# Fitting an antibody to a thioredoxin-like protein

Our target was a thioredoxin-like fold domain-containing protein from the Terrabacteria group. Its site consisted largely of two loops, bordered by helices and strand residues.

Target sequence: MGLFGKKKETIQVGMSAPEVSDARVKILGPGCRKCQALEASVTRALAEMGSAEPIEHVTDYAQIAAYSVMSTPALVIDGAVVSSGTVLDVEEVKTLLRQKLQAPK

Starting antibody Fv: VH: EVQLVESGGGLVQPGGSLRLSCAASGFSISDYVMHWVRQAPGKGLEWVASINIMLLGTSYADSVKGRFTISADTSKNTAYLQMNSLRAEDTAVYYCARNLNDDDVLDNNALAYWGQGTLVTVSS VL: DIQMTQSPSSLSASVGDRVTITCRASQSILRLLAWYQQKPGKAPKLLIYSAKTLQSGVPSRFSGSRSGTDFTLTISSLQPEDFATYYCQQTLEGPWTFGQGTKVEIK

Backbone model:
């Protein structure tokens, strides 16, 4: 890259630091149909579990690349990529949420 | 029609180097995850390395980390595996494979397309 | 790493037999398992992905099933062209681990 190589982001005039999120549940992907299907599954899974956890959607390729995923859509729970390249159904998402979101640490 | 053609295999001494090529046609390698999978004589399949060009991602099996490098040249629609510090246990047929990433497929990680393989023999 | 254990290592069967091959994951992989067929001197061929979904062009005598972390590949009526080695692969996460293989031989 070099500091002046290709950039995906436009230069932000008057903006503070780049967008950073603390969301425990994130979906990585550029907004494709498979990404939307995964989002629907995650939204429904959280609702069925009675959770108010917000979902952050990371759509910028440079930000997605920082997670070192090999494929999209990807699901991130508490900073860990728990699936990639796969559209999970509601019950599969609930399984991962129970395992990862409720883990002691 | 999707085709993958591996080349660059051969006989090499331990400690030597070899570069494998996987020439792809019928699709753009930029749109898929490309993999190398190897099979030692009489043995099973072992995943070696993967590359996603769009996400700038590479990953490697622990057995090859630090010795092998996967790369790609999109202008030639070709993936590469640079193999350095070769050992006898690296002797195998090396396959290039592409993931299953069609619009109607919900599991993109299965390996739908394979080349015919190229043999690498590491022997004194 | 997720370990994939296939059984049996080999089997002998006659044309027309029902053949069942099993694969167990060392941890949950959800439905994310693929089956491959490999004939001597040839590349593997994808048969099944997502545990049960047939790849295009694969005959309907092949089927997959799942019970927890146990997966099966079934050939309902073995044909001469089905004598091959079969591999499972988990597709949940890298490293993309394969089972050890099951060789199906003609009796």
């Amino acid at each position: 890259m070099g500091l002046f190589g290709k950039k995906k982001e436009t230069i932000q005039v008057g903006m503070s630091a780049p967008e950073v999120s603390d969301a425990r549940v994130k979906i990585l992907g550029p907004g494709c149909r498979k990404c939307q299907a995964l989002e629907a599954s995650v939204t429904r899974a959280l609702a069925e579990m009675g959770s108010a956890e917000p979902i952050e959607h990371v759509t910028d390729y440079a930000q997605i690349a920082a997670y070192s995923v090999m494929s999209t859509p990807a699901l991130v729970i508490d900073g860990a990529v728990v699936s990639s390249g796969t559209v999970l159904d509601v019950e599969e998402v609930k399984t991962l949420l129970r395992q990862k979101l409720q883990a002691p640490k | 029609e999707v085709q993958l053609v591996e080349s660059g295999g051969g006989l090499v001494q331990p400690g030597g180097s070899l570069r494998l090529s996987c020439a792809a046609s019928g699709f753009s390698i930029s749109d898929y995850v490309m993999h190398w999978v190897r099979q030692a004589p009489g043995k099973g399949l072992e995943w070696v390395a993967s590359i996603n060009i769009m996400l700038l991602g590479t990953s490697y099996a622990d057995s090859v980390k630090g010795r092998f490098t996967i790369s790609a040249d999109t202008s030639k629609n070709t993936a590469y595996l640079q193999m350095n510090s070769l050992r006898a246990e690296d002797t195998a047929v090396y396959y290039c494979a592409r993931n299953l990433n069609d619009d109607d497929v919900l599991d993109n990680n299965a390996l739908a397309y394979w080349g015919q393989g190229t043999l690498v023999t590491v022997s004194s | 790493d997720i370990q994939m254990t296939q059984s049996p290592s080999s089997l002998s069967a006659s044309v027309g037999d029902r053949v069942t091959i099993t694969c167990r994951a060392s941890q949950s992989i959800l439905r994310l398992l693929a089956w491959y067929q490999q004939k001597p001197g040839k590349a593997p061929k994808l048969l099944i992905y997502s545990a049960k979904t047939l790849q295009s062009g694969v005959p309907s005598r092949f089927s997959g099933s799942r019970s927890g972390t146990d997966f099966t590949l079934t050939i309902s009526s073995l044909q001469p062209e089905d004598f091959a080695t079969y591999y499972c692969q988990q597709t949940l996460e890298g490293p993309w681990t394969f089972g050890q293989g099951t060789k199906v031989e003609i009796k």

All structures and outcomes here were computed, so "stronger" and "weaker" describe predicted interface quality, untested by experiment. H: and L: mark the antibody's heavy and light chains, each numbered sequentially, and unprefixed residues belong to the target.

At the start, CDR-H1 and CDR-H2 gathered around M70, CDR-H3 hydrogen-bonded to K34 and the stretch from S84 to V87, and CDR-L1 met the helix carrying E92. This was our first lead.

## Design 1

We begin with L to Y at position H:106 and L to R at position L:30, which came out behind in the prediction. The tyrosine kept leucine's hold on V87 and added contacts with K34 and T86. The arginine, however, retained only E92, giving up T95 and L96. Nearby, H:N109 lost its hydrogen bond to T86 and L:R31 its packing against E92. Those losses may have outweighed the gains.

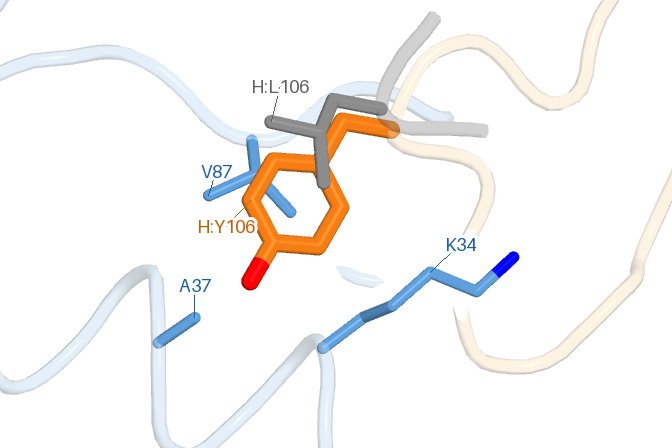
L to Y at position H:106 beside K34, A37 and V87, with the old side chain gray, the new one orange and target residues blue. Here and below, any dashes link polar atoms that lie close in one sampled model; the text goes by what most predictions agree on, which may be fewer bonds.

## Design 2

With S to Y at position H:50 and L to K at position L:30, the antibody was expected to be a far weaker binder. The serine had grazed M70, and the leucine had rested against E92, T95 and L96. No reliable binding arrangement emerged, so contacts could not tell us which edit was responsible.

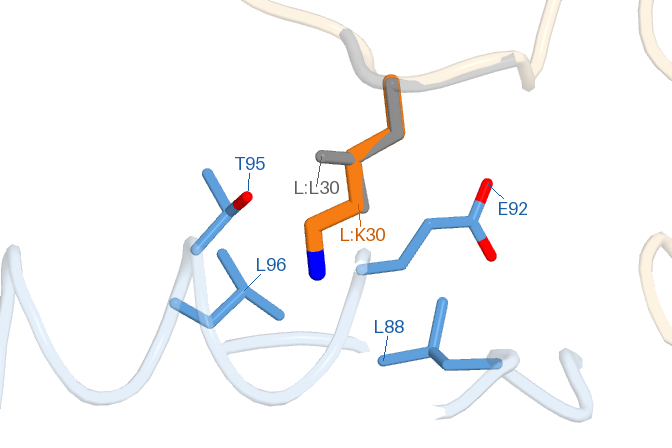
L to K at position L:30, overlaid on the earlier pose near L88, E92, T95 and L96.

## Design 3

Pairing L to M at position H:106 with L to V at position L:92 left the prediction about level. Methionine reproduced leucine's packing and backbone hydrogen bond with V87, while L:92 stayed peripheral, brushing S84 instead of V82. Neither edit was kept.

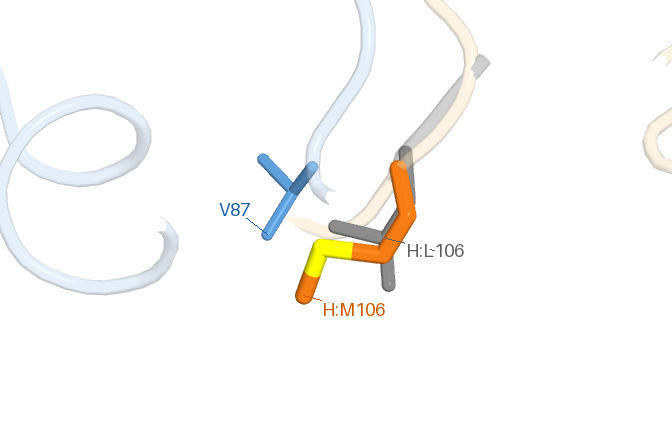
L to M at position H:106, shown with V87.

## Design 4

D to M at position H:107 and L to V at position L:32 came out far behind in the prediction. The aspartate had only skimmed G85 and T86, whereas the leucine had packed against T86. The variant could not be placed with confidence, leaving the cause open, and the starting design remained the current lead.

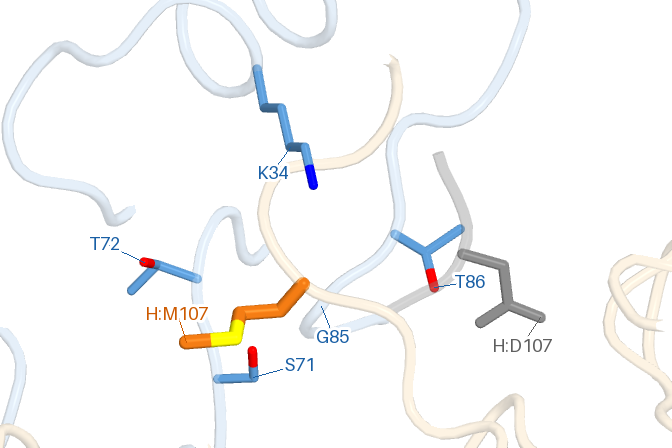
D to M at position H:107, superimposed on the earlier pose near K34, G85 and T86.

## Design 5

A single edit, G to A at position H:57, came out ahead in the prediction. Glycine had hardly reached M70 from CDR-H2. Alanine packed against it, and so did H:S50. One extra methyl group plausibly made a snugger seat for that hydrophobic side chain. This became the current lead.

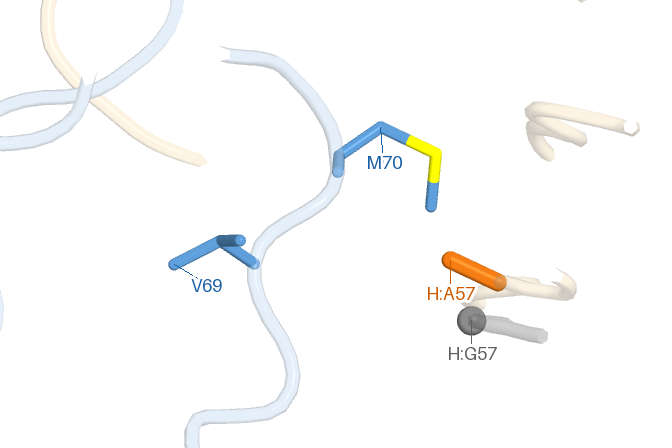
G to A at position H:57, next to V69 and M70.

## Design 6

Next came N to K at position H:52, L to W at position H:106 and D to Y at position H:107, together expected to give a much weaker binder. In the current lead, H:N52 bonded to M70's backbone, H:L106 held V87 and H:D107 made little contact. The larger replacements may have crowded the interface, but there was no dependable pose to check.

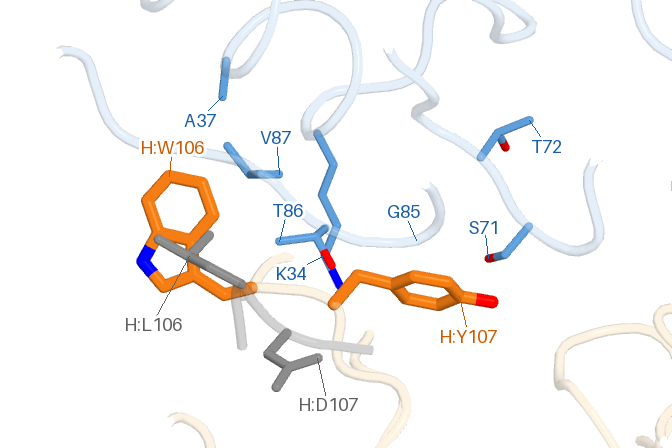
D to Y at position H:107 and L to W at position H:106, overlaid on the earlier pose near K34, T86 and V87.

## Design 7

V to S at position H:105 with N to D at position H:108 was expected to be a stronger binder. H:105 bonded to K34 through its backbone both before and after. At H:108, a hydrogen bond to K34 became a salt bridge, and the backbone pairing with G85 survived. Matching the lysine's positive charge was an appealing explanation, although neither edit was tested alone. Both entered the current lead.

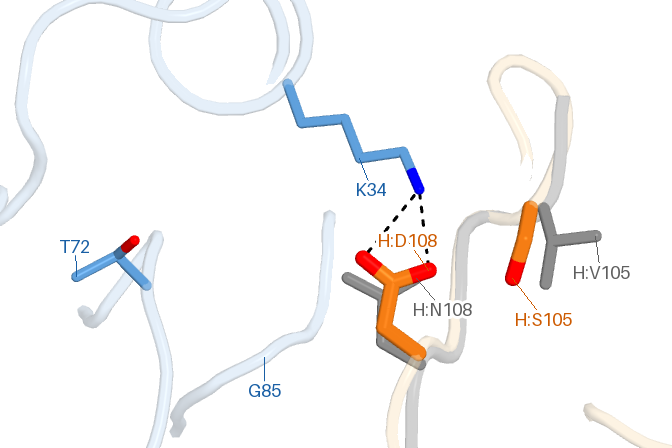
N to D at position H:108 and V to S at position H:105, with K34, T72 and G85.

## Design 8

The prediction put D to S at position H:108, combined with R to G at position L:31, far behind. Serine still hydrogen-bonded to K34 and G85 but carried no charge. Glycine gave up arginine's salt bridge to E92 and its bond to V87's backbone. Removing two charge pairs probably hurt, and the H:N109 bond to T86 disappeared too.

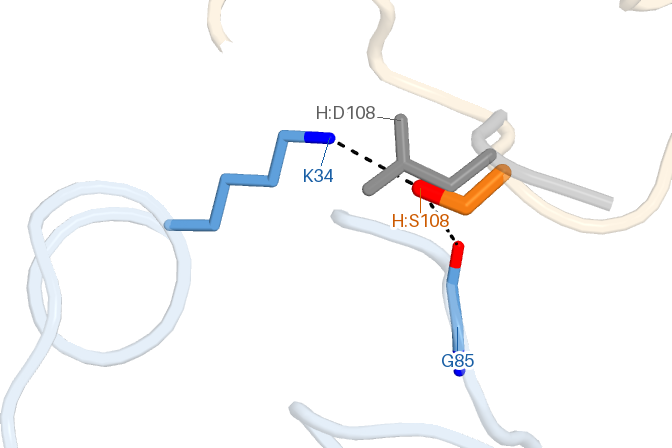
D to S at position H:108, beside K34 and G85.

## Design 9

What about L to I at position H:106? It came out behind in the prediction. Isoleucine preserved the V87 contacts and gained a backbone hydrogen bond to T86, while H:N109 lost its own bond to T86. Branching closer to the backbone may have shifted the loop.

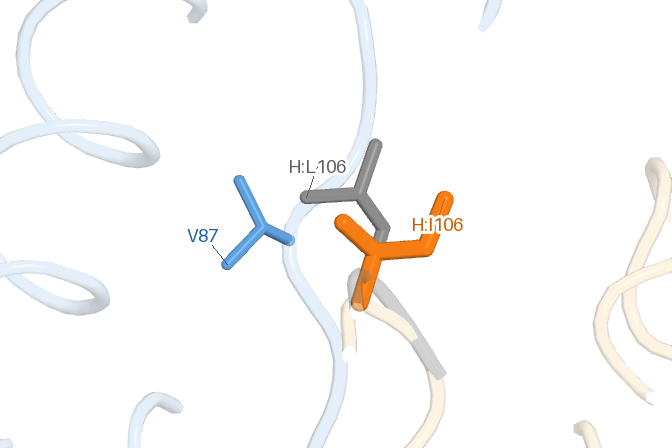
L to I at position H:106, alongside V87.

## Design 10

D to E at position H:103 made little difference to predicted binding. Aspartate had merely brushed R33 and K34, and the longer glutamate formed a salt bridge with R33. That new contact brought no evident benefit, and the edit was dropped.

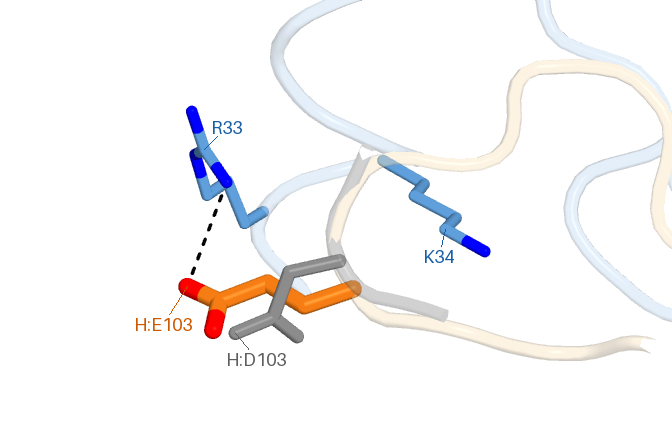
D to E at position H:103, near R33 and K34.

## Design 11

Combining D to S at position H:107, N to F at position H:109 and L to I at position L:30 was expected to yield a far weaker binder. H:S107 gained a backbone bond to T86, and L:I30 added contact with T95. Phenylalanine, however, traded asparagine's hydrogen bonds to S84 and T86 for packing against M70 and S71. CDR-H3 also lost backbone bonds to K34 and V87, suggesting that extra packing could not replace its polar network.

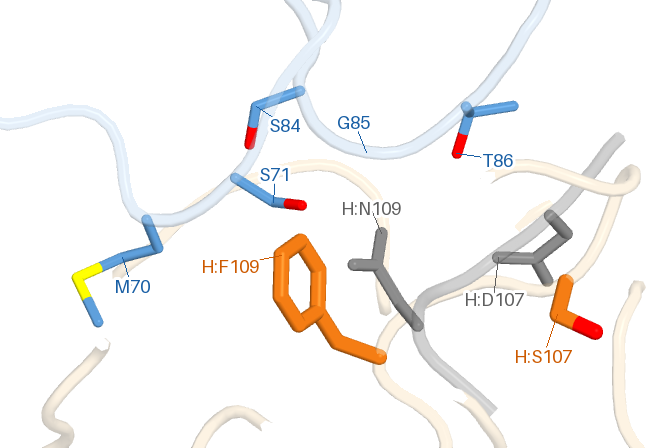
N to F at position H:109 and D to S at position H:107, with M70, S71 and S84 through T86.

## Design 12

On its own, L to Y at position H:106 finished about even with the current lead in the prediction and was not kept. Tyrosine maintained both V87 interactions, though H:V33 and H:S50 eased away from M70. This hinted that the L:30 arginine had been the liability in design 1, although the background now differed.

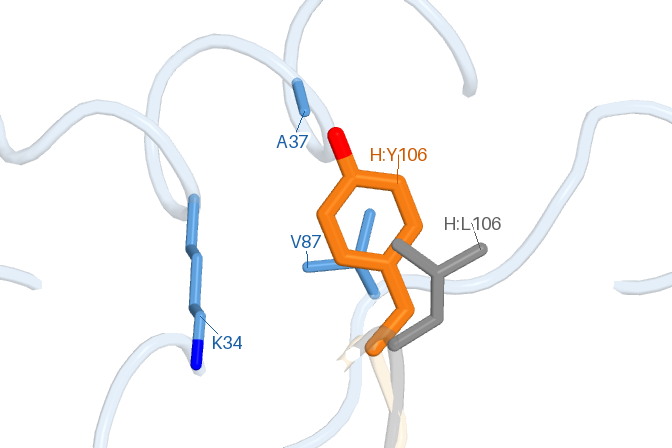
L to Y at position H:106, among K34, A37 and V87.

## Design 13

S to R at position H:105, L to E at position H:106 and L to N at position L:92 came out behind in the prediction. H:105 lost its backbone bond to K34. Glutamate kept the backbone pairing with V87 but no longer packed against it, perhaps because a charged group suited valine poorly. L:92 still only grazed V82, and H:N109 again let go of T86.

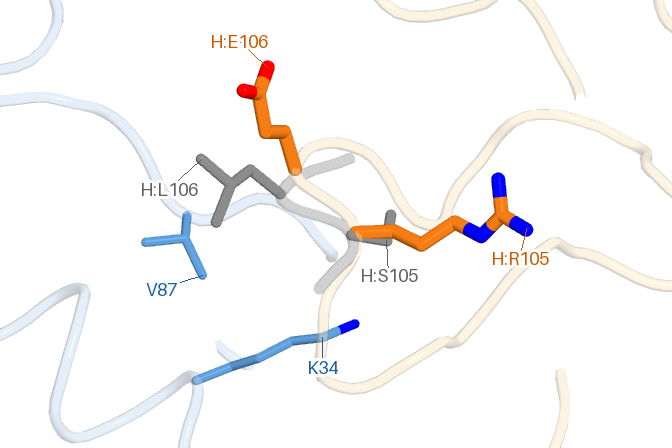
L to E at position H:106 and S to R at position H:105, beside K34 and V87.

## Design 14

After S to N at position H:50, expected binding was essentially unchanged. Both of these modest polar side chains lay against M70, and the current lead kept its serine.

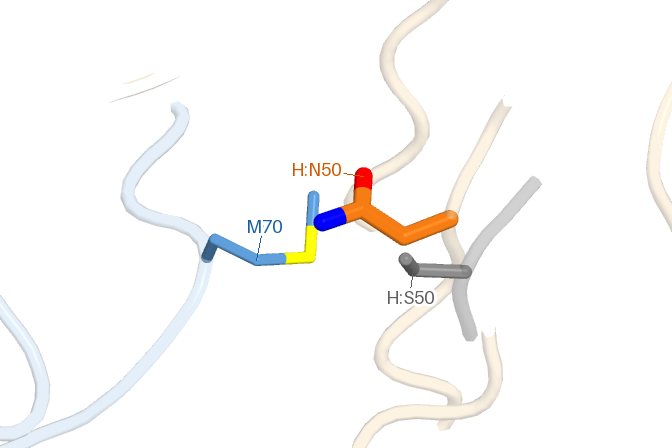
S to N at position H:50, shown with M70.

## Design 15

N to S at position H:52, L to F at position L:92 and G to Y at position L:94 came out ahead in the prediction. Serine preserved asparagine's packing and hydrogen bond with M70, and phenylalanine stayed at the fringe. Tyrosine reached M70 from a position that had made no steady contact. H:L55 also gained M70 as H:S50 drew back, and L:L30 picked up L96. Fuller enclosure of the methionine may have helped, though no edit was isolated. All three joined the current lead.

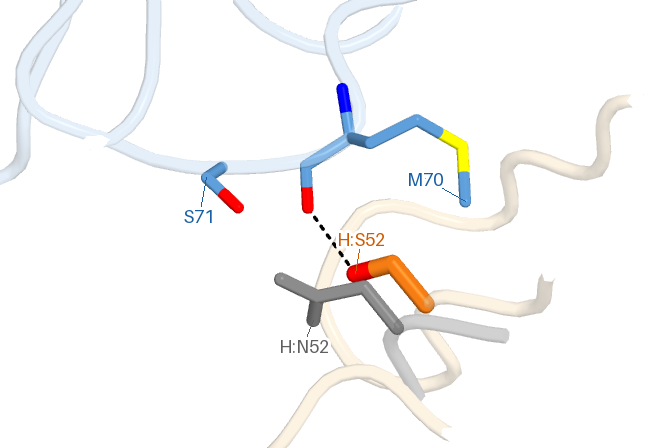
N to S at position H:52, next to M70 and S71.

## Design 16

With S to L at position H:50, S to W at position H:52 and L to I at position H:55, the design was expected to be a much weaker binder. Leucine pressed closer to M70, and tryptophan spread across Y61 and V69 through T72, but the hydrogen bond to M70's backbone vanished. H:55 left that loop, touching Y61 and A65, and H:V33 lost M70. The bulky ring may have displaced its neighbors.

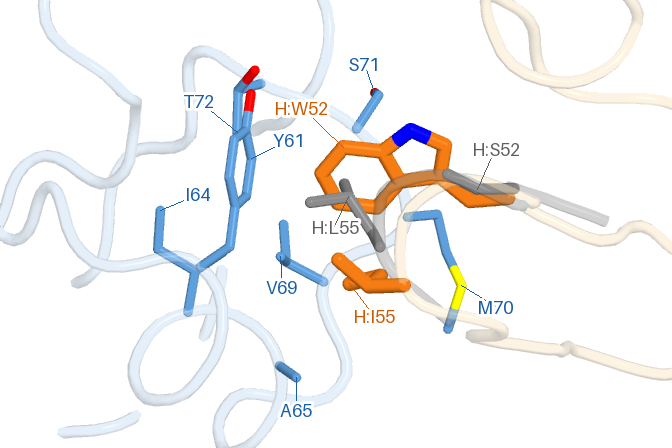
L to I at position H:55 and S to W at position H:52, with Y61, A65 and V69 through T72.

## What the predictions favored

Design 15 was the best overall, far ahead of the start in the prediction. It carried H:S52, H:A57, H:S105, H:D108, L:F92 and L:Y94.

Final sequence: VH: EVQLVESGGGLVQPGGSLRLSCAASGFSISDYVMHWVRQAPGKGLEWVASISIMLLATSYADSVKGRFTISADTSKNTAYLQMNSLRAEDTAVYYCARNLNDDDSLDDNALAYWGQGTLVTVSS VL: DIQMTQSPSSLSASVGDRVTITCRASQSILRLLAWYQQKPGKAPKLLIYSAKTLQSGVPSRFSGSRSGTDFTLTISSLQPEDFATYYCQQTFEYPWTFGQGTKVEIK

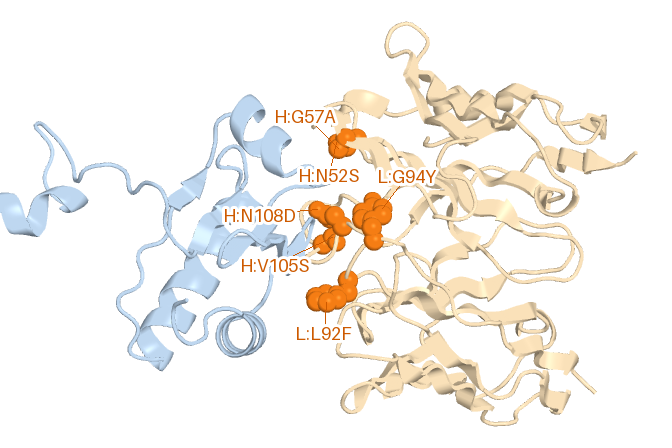
The whole final complex, with the target pale blue, the binder pale orange and side chains changed from the start as orange spheres.

So what did this target want? First, the predictions favored a largely hydrophobic enclosure for M70, built from H:V33, H:L55 and L:Y94, with H:M54 against Y61. Alanine beat glycine at H:57, and a compact hydrogen-bonding residue suited H:52.

Second, they favored a CDR-H3 whose backbone bonded to K34, G85 and V87, with an acid at H:108 facing K34 and asparagine at H:109 bridging S84 and T86. H:106 accepted leucine, methionine or tyrosine against V87, while isoleucine fared worse.

Third, the favored designs kept L:R31 paired with E92, and leucines at L:30 and L:32.

The predictions argued against stripping the K34 and E92 salt bridges, breaking CDR-H3's hydrogen bonds, putting positive charge at L:30, or adding bulk at H:52 or H:107. Each of those warnings, however, rested on designs that combined edits.